Designing a nanobody against a sugar ABC transporter ATP-binding protein

Target sequence: MSKSLKDLIASDIDLVFMQLEDFGEVHKIEGKSITIIIDNDTLVTMKNGNILGVAESDTLIFARTEDLEGEKAPGSALNVDGRECTVDSWAENLGITQIALHHTRMV

Starting nanobody (numbered sequentially, not by an antibody scheme): QVQLVESGGGLVQAGGSLRLSCAASGISISYFLMAWYRQDPGKQRALVARITTSGDTGYDDSVKGRFTISRDNAKNTVHLQMNSLKPEDTAVYYCNAFEIVNLQPYWGQGTQVTVSS

All structures and binding outcomes here are computed predictions, and none has been measured.

1. Problem: The starting nanobody is the first baseline, or best design so far. This candidate has methionine in place of Leu33, arginine in place of Thr53, histidine in place of Ser54 and leucine in place of Ile100. The original residues touch, respectively, target Phe23, Asp39 and Asp41, Asp41 faintly, and Ile37 and Phe62. Is tighter binding predicted? Solution: No, weaker. No reliable pose emerges to single out a cause.

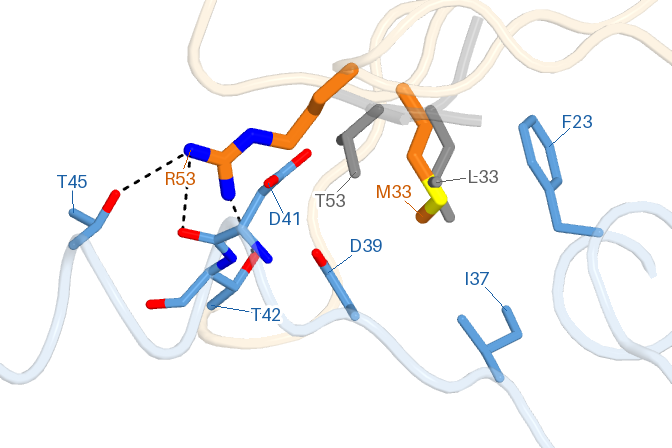
Arg53 and Met33 near target Phe23, Asp39 and Asp41, with old side chains gray, new ones orange and target residues blue. Throughout, dashed lines are the polar contacts of just the one model drawn; the description keeps to bonds found in a majority of the models.

2. Problem: CDR3's Val101 rests against target Thr42. Is serine in place of Val101 a help, a hindrance or neither? Solution: A predicted hindrance. The pose becomes uncertain, perhaps because the smaller, polar serine gives up packing.

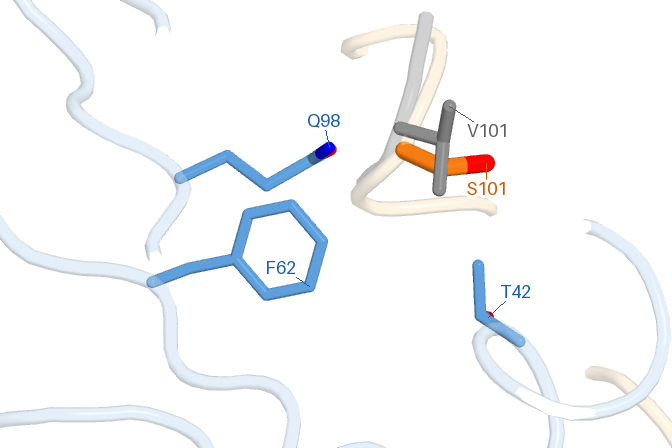
Serine in place of Val101, near target Thr42 and Phe62.

3. Problem: Take phenylalanine in place of both Leu33 and Leu103, lysine in place of Gly58 and arginine in place of Pro105. Leu33 meets target Phe23, Leu103 a largely hydrophobic patch (Val16, Asn93, Leu94, Ile96) and Pro105 Leu15, while Gly58 has no steady partner. Would this swap improve predicted binding? Solution: Yes, greatly, and it becomes the baseline. Phe33 adds target Ile37 and Asp39, Phe103 adds Ile13, Lys58 hydrogen-bonds to the backbone of Glu21, Asp22 and Gly24, and Arg105 forms a salt bridge with Asp12. Longer reach plausibly helps, though no single mutation can claim the credit.

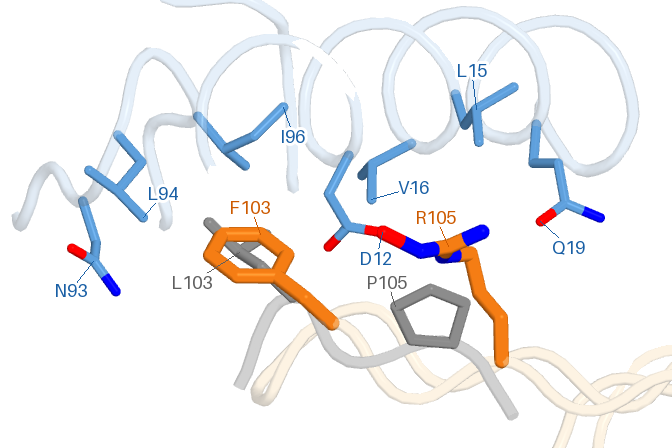
Phe103 and Arg105 near target Asp12, Leu15, Val16 and Leu94.

4. Problem: Consider leucine in place of Phe33, valine in place of Thr53, and threonine in place of both Lys58 and Asn96. Phe33 covers target Phe23, and the others hydrogen-bond to Asp41, the backbone around Asp22, and Gln19. True or false: predicted binding strengthens. Solution: False; it weakens sharply. No dependable pose remains, possibly because several polar anchors change together.

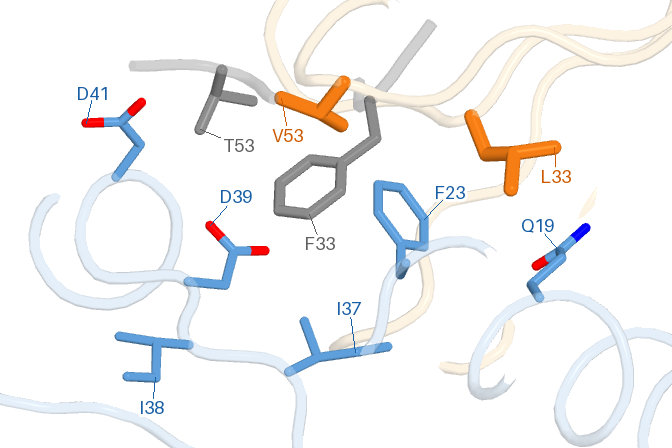
Leu33 and Val53 near target Phe23, Ile37 and Asp41.

5. Problem: This candidate has tyrosine in place of Ala35, aspartate in place of Ser54, serine in place of Val101 and proline in place of Arg105. The outgoing residues contact, in order, target Phe23, Asp41, Thr42 and Phe62, and Asp12 and Leu15. What is the likely effect? Solution: A large predicted loss, with the pose unresolved. Tyrosine may crowd target Phe23, and aspartate may repel Asp41.

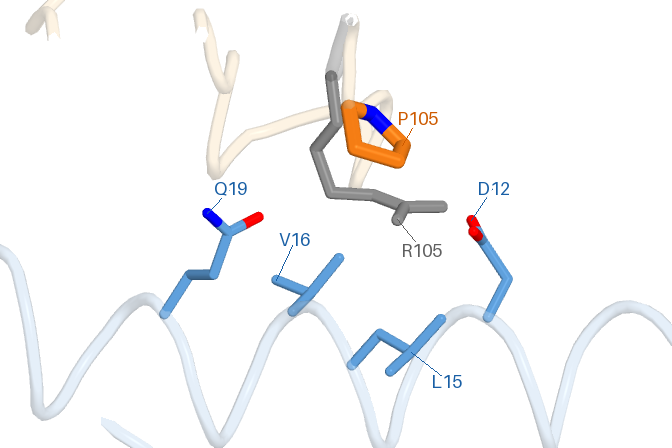
Proline in place of Arg105, laid onto the earlier pose near target Asp12 and Leu15.

6. Problem: Take isoleucine in place of Arg50, histidine in place of Lys58, leucine in place of Asn96 and tryptophan in place of Arg105. The arginines pair with target Glu25 and Asp12, Lys58 bonds to backbone, and Asn96 to Gln19. Is a colleague right to expect poorer binding? Solution: Yes, far poorer in the prediction. The docking is uncertain, but shedding three positive charges probably suits this acidic surface badly.

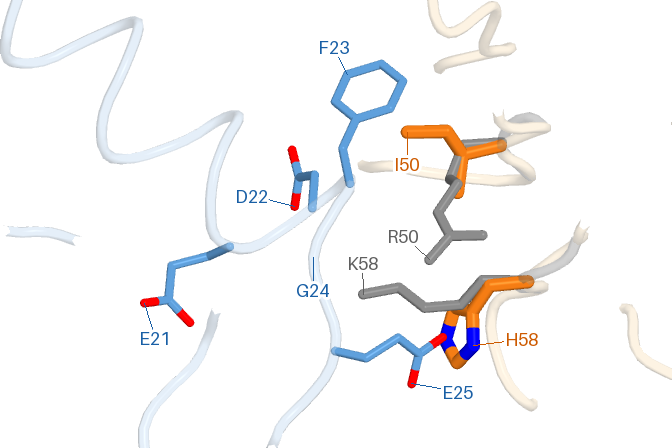
His58 and Ile50, laid onto the earlier pose near target Glu21 through Glu25.

7. Problem: Consider proline in place of Ser54, aspartate in place of Ile100, valine in place of Phe103 and tyrosine in place of Arg105. Ser54's backbone bonds to target Asp41, Ile100 meets Ile37, Phe62 and Ile96, Phe103 covers the Val16 patch, and Arg105 pairs with Asp12. Is tighter binding predicted? Solution: No, much weaker. Tyr105 hydrogen-bonds to target Asp12, but Pro54 loses its bond, Val103 covers less, and Asp100 lands beside Asp39. Charge repulsion and thinner packing are likely contributors.

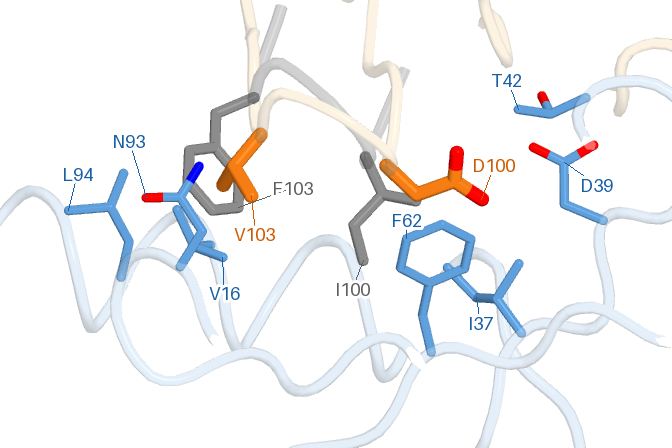
Val103 and Asp100 near target Val16, Asp39 and Phe62.

8. Problem: CDR3's Arg105 pairs with target Asp12 and leans on Leu15. What is your verdict on asparagine in place of Arg105? Solution: A predicted help, giving a new baseline. Asn105 gives up both contacts and hydrogen-bonds to target Gln19, which the nanobody's Tyr37 releases. The contacts do not clearly explain the gain, but the salt bridge appears dispensable.

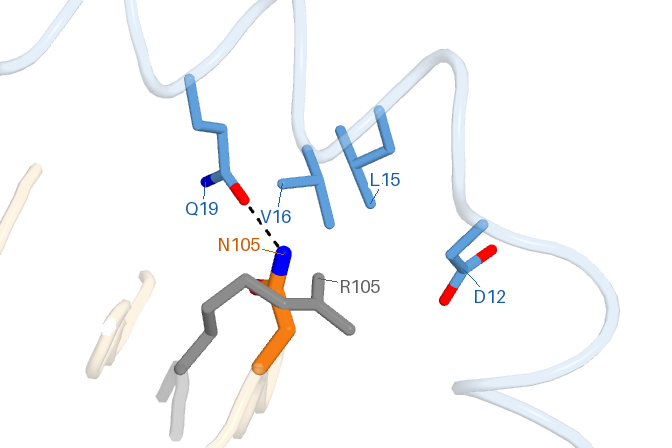
Asparagine in place of Arg105, near target Asp12 and Gln19.

9. Problem: Val101 now touches target Thr42 and Phe62. Would serine in place of Val101 improve this baseline? Solution: No, the prediction is a lateral change, so valine stays. Ser101 keeps only target Phe62, and the nanobody's Glu99 comes close to Asp39. Since this mutation hurt in candidate 2, its cost seems to depend on the surrounding interface.

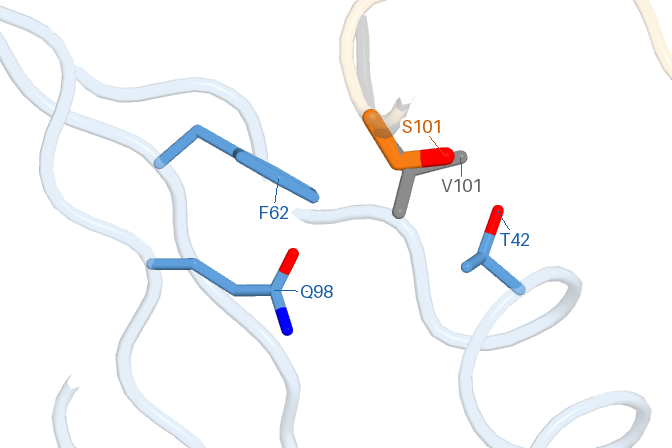
Serine in place of Val101, near target Thr42 and Phe62.

10. Problem: Take methionine in place of Phe33, glutamine in place of Arg50, glutamate in place of Gln104 and tryptophan in place of Tyr106. Phe33 and Arg50 both touch target Phe23, Arg50 also pairs with Glu25, and the other two lack steady partners. True or false: predicted binding improves. Solution: False; it falls steeply. No trustworthy pose results, perhaps because the grip around target Phe23 loosens.

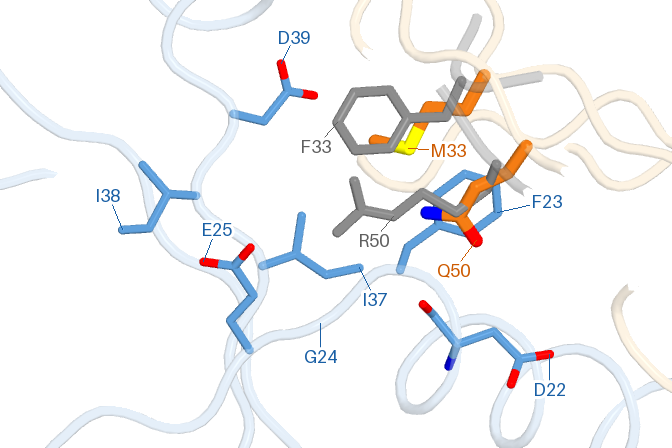
Met33 and Gln50 near target Phe23, Glu25 and Ile37.

11. Problem: Consider phenylalanine in place of Tyr31, leucine in place of both Phe98 and Tyr106, and valine in place of Phe103. Tyr31 grazes target Thr45, Phe98 lies on Gln19 and Phe23, Phe103 covers the Val16 patch, and Tyr106 has no regular contact. What is the likely effect? Solution: A large predicted loss. Leu98 meets target Val16 and Phe23, and Val103 still reaches its patch, so contacts explain little. Smaller side chains may fill the space less well.

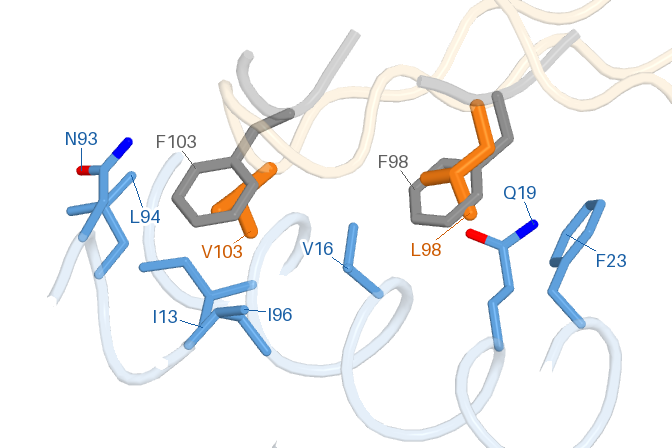
Val103 and Leu98 near target Val16, Phe23 and Leu94.

12. Problem: Ala35 sits against target Phe23. A colleague expects methionine in place of Ala35 to weaken binding. Do you agree? Solution: The prediction backs your colleague, by a wide margin. No convincing pose survives this lone mutation, suggesting there is room only for a small side chain.

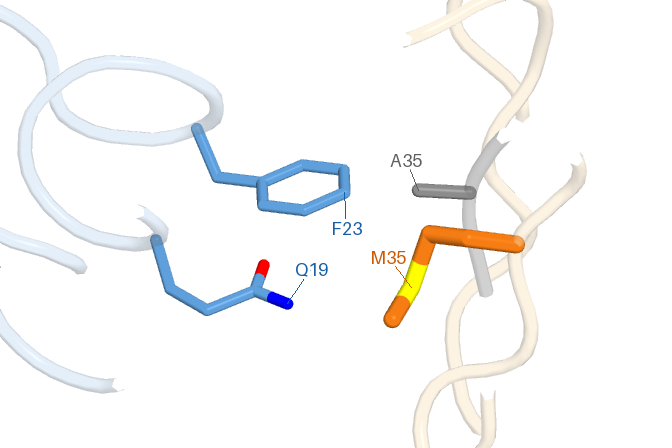
Methionine in place of Ala35, near target Gln19 and Phe23.

13. Problem: Take tyrosine in place of Phe33, leucine in place of both Asn102 and Phe103, and proline in place of Asn105. The phenylalanines cover target Phe23 and the Val16 patch, Asn105 bonds to Gln19, and Asn102 has no steady partner. Is tighter binding predicted? Solution: No, far weaker. Tyr33 gains a hydrogen bond to target Asp39, but the Gln19 bond goes, as does packing on Ile37 by Ile100, Asp41 by Thr53 and Thr42 by Val101. The loops may have shifted.

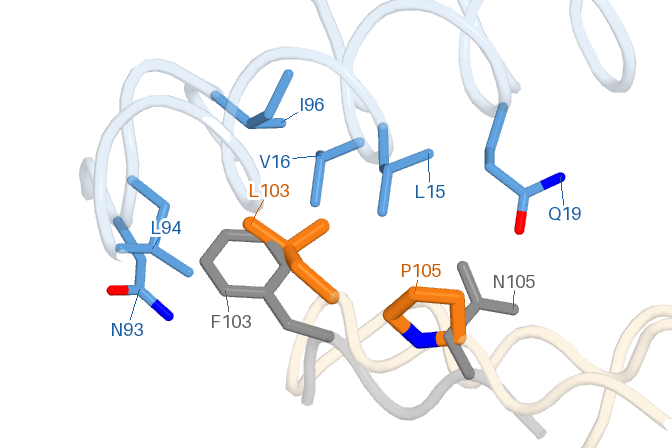
Leu103 and Pro105 near target Val16, Gln19 and Leu94.

14. Problem: Consider threonine in place of Tyr31, leucine in place of Glu99, methionine in place of Phe103 and arginine in place of Asn105. Tyr31 skims target Thr45, Glu99 has no stable contact, Phe103 covers the Val16 patch, and Asn105 bonds to Gln19. Help, hindrance or neither? Solution: A predicted help, and all four carry forward as the baseline. Met103 retains target Val16, Leu94 and Ile96, while Arg105 pairs with Asp12 and lies along Leu15, Val16 and Gln19. Leu99 only brushes target Asp39 and Thr42, but removing a negative charge there may help. Individual contributions remain unknown.

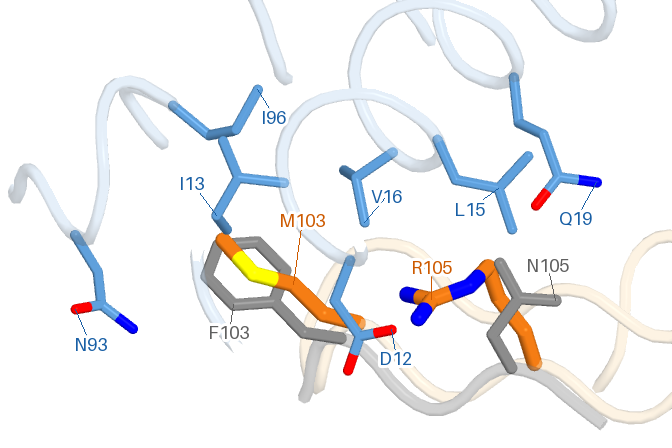
Met103 and Arg105 near target Asp12, Val16 and Ile96.

15. Problem: Take asparagine in place of Thr53, isoleucine in place of Lys58, phenylalanine in place of Leu99 and methionine in place of Arg105. These positions meet, respectively, target Asp41, the backbone around Asp22, Asp39 and Thr42 lightly, and Asp12. Would the swap improve predicted binding? Solution: No, it is a major setback, without a credible pose. Isoleucine's side chain cannot supply lysine's hydrogen bonds, which may be part of the cause.

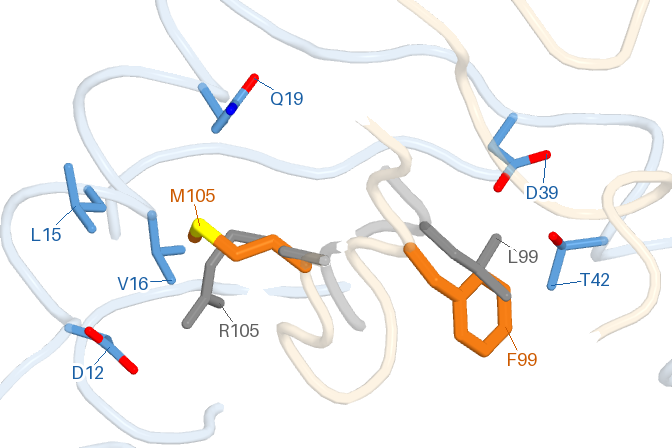
Met105 and Phe99 near target Asp12, Gln19 and Thr42.

16. Problem: Within CDR3, put isoleucine in place of Phe98, glutamate in place of Leu99, valine in place of Ile100 and threonine in place of Val101. This stretch spans target Gln19, Phe23, Ile37, Thr42 and Phe62. True or false: predicted binding strengthens. Solution: False; it drops heavily. The pose is undetermined, though reduced hydrophobic bulk and a restored negative charge are plausible causes.

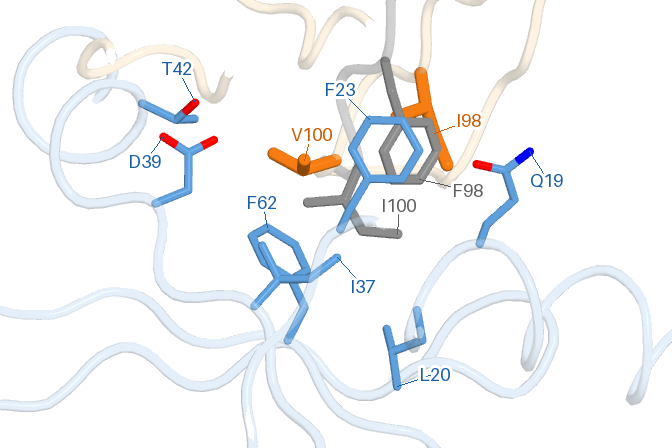
Val100 and Ile98 near target Phe23, Ile37 and Phe62.

17. Problem: Consider histidine in place of Thr53, alanine in place of Phe98, glutamine in place of Met103 and phenylalanine in place of Arg105. The current residues contact, in order, target Asp41, Gln19 and Phe23, the Val16 patch, and the helix from Asp12 to Gln19. What is the likely effect? Solution: A large predicted loss. His53 and Gln103 add hydrogen bonds to target Asp39 and Asn93's backbone, but Ala98 loses Gln19, Gln103 loses Ile96, and Phe105 loses Asp12 and Leu15. The new bonds apparently cannot compensate.

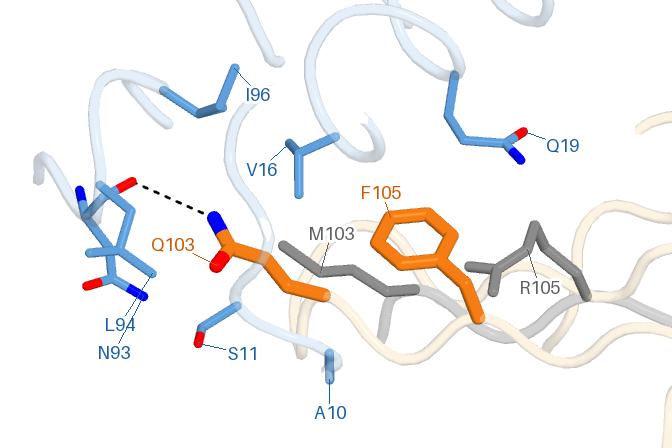
Gln103 and Phe105 near target Val16, Gln19 and Asn93.

18. Problem: Leu99 lightly touches target Asp39 and Thr42. Is a colleague right that phenylalanine in place of Leu99 would bind more poorly? Solution: Yes, according to the prediction. Phe99 only grazes target Thr42, and Ser54 gains a backbone bond to Asp41. These contacts leave the loss unexplained, though the ring may fit the loop awkwardly.

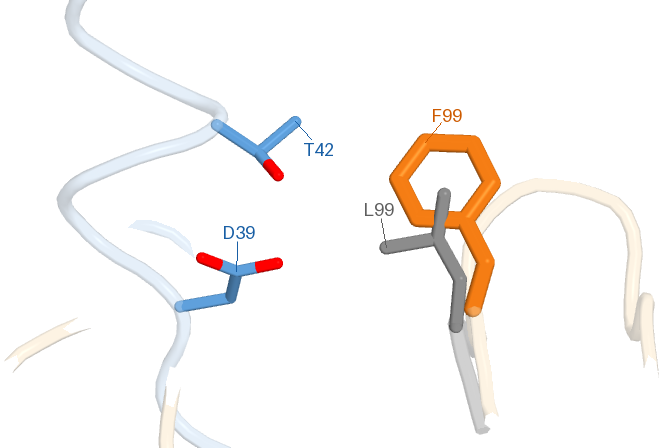
Phenylalanine in place of Leu99, near target Asp39 and Thr42.

19. Problem: Take lysine in place of Arg50, alanine in place of Thr53, threonine in place of Asn96 and glycine in place of Phe98. The first three make polar contacts with target Glu25, Asp41 and Gln19, and Phe98 rests on Gln19 and Phe23. Is tighter binding predicted? Solution: No, much weaker. No clear pose forms, possibly because several anchors are shortened or removed at once.

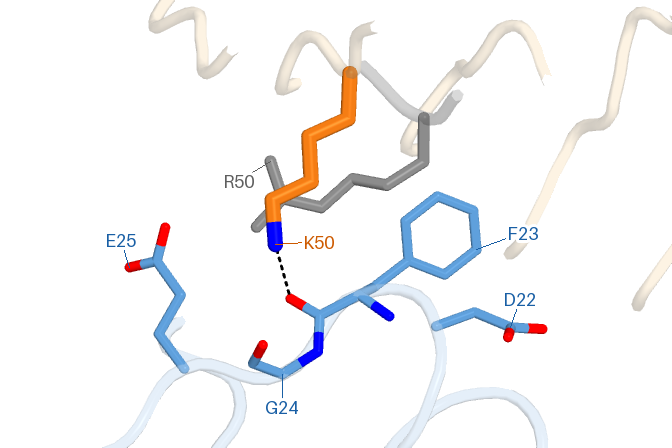
Lysine in place of Arg50, near target Phe23 and Glu25.

Candidate 14 is the best overall, with a confidently modelled interface and far better predicted binding than the start. It carries Thr31, Phe33, Lys58, Leu99, Met103 and Arg105.

Final sequence: QVQLVESGGGLVQAGGSLRLSCAASGISISTFFMAWYRQDPGKQRALVARITTSGDTKYDDSVKGRFTISRDNAKNTVHLQMNSLKPEDTAVYYCNAFLIVNMQRYWGQGTQVTVSS

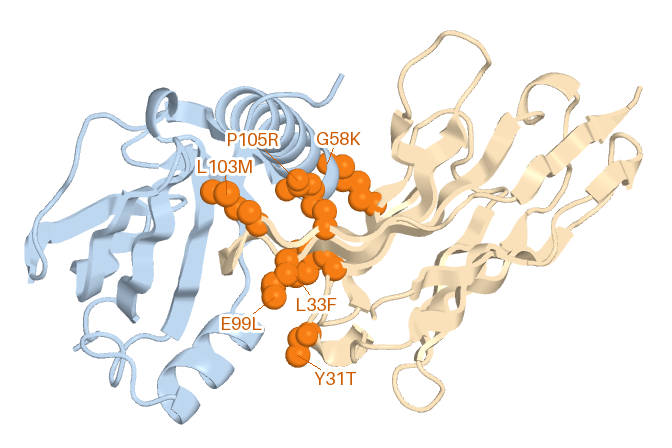
The final complex, with the target pale blue, the nanobody pale orange and side chains that differ from the start as orange spheres.

The predictions favor enclosing target Phe23 with aromatic Phe33 and Phe98, a small Ala35 and the long side chain of Arg50. They also favor hydrophobic CDR3 residues: Ile100 and Val101 against target Phe62, and methionine or phenylalanine at 103 on the Val16 patch.

Around this core, the favored nanobody offers positive charges and hydrogen bonds: Arg50 to target Glu25, Lys58 to the nearby backbone, Tyr37 to Gln19 and Asp22, Thr53 to Asp41, and Asn96 to Gln19. Position 105 can take asparagine or arginine, depending on context.

Single mutations argue against bulk at 35 and phenylalanine at 99. Grouped mutations suggest, less certainly, avoiding negative charge near target Asp39 and Asp41, smaller side chains at 98 and 100, and the loss of several polar anchors together.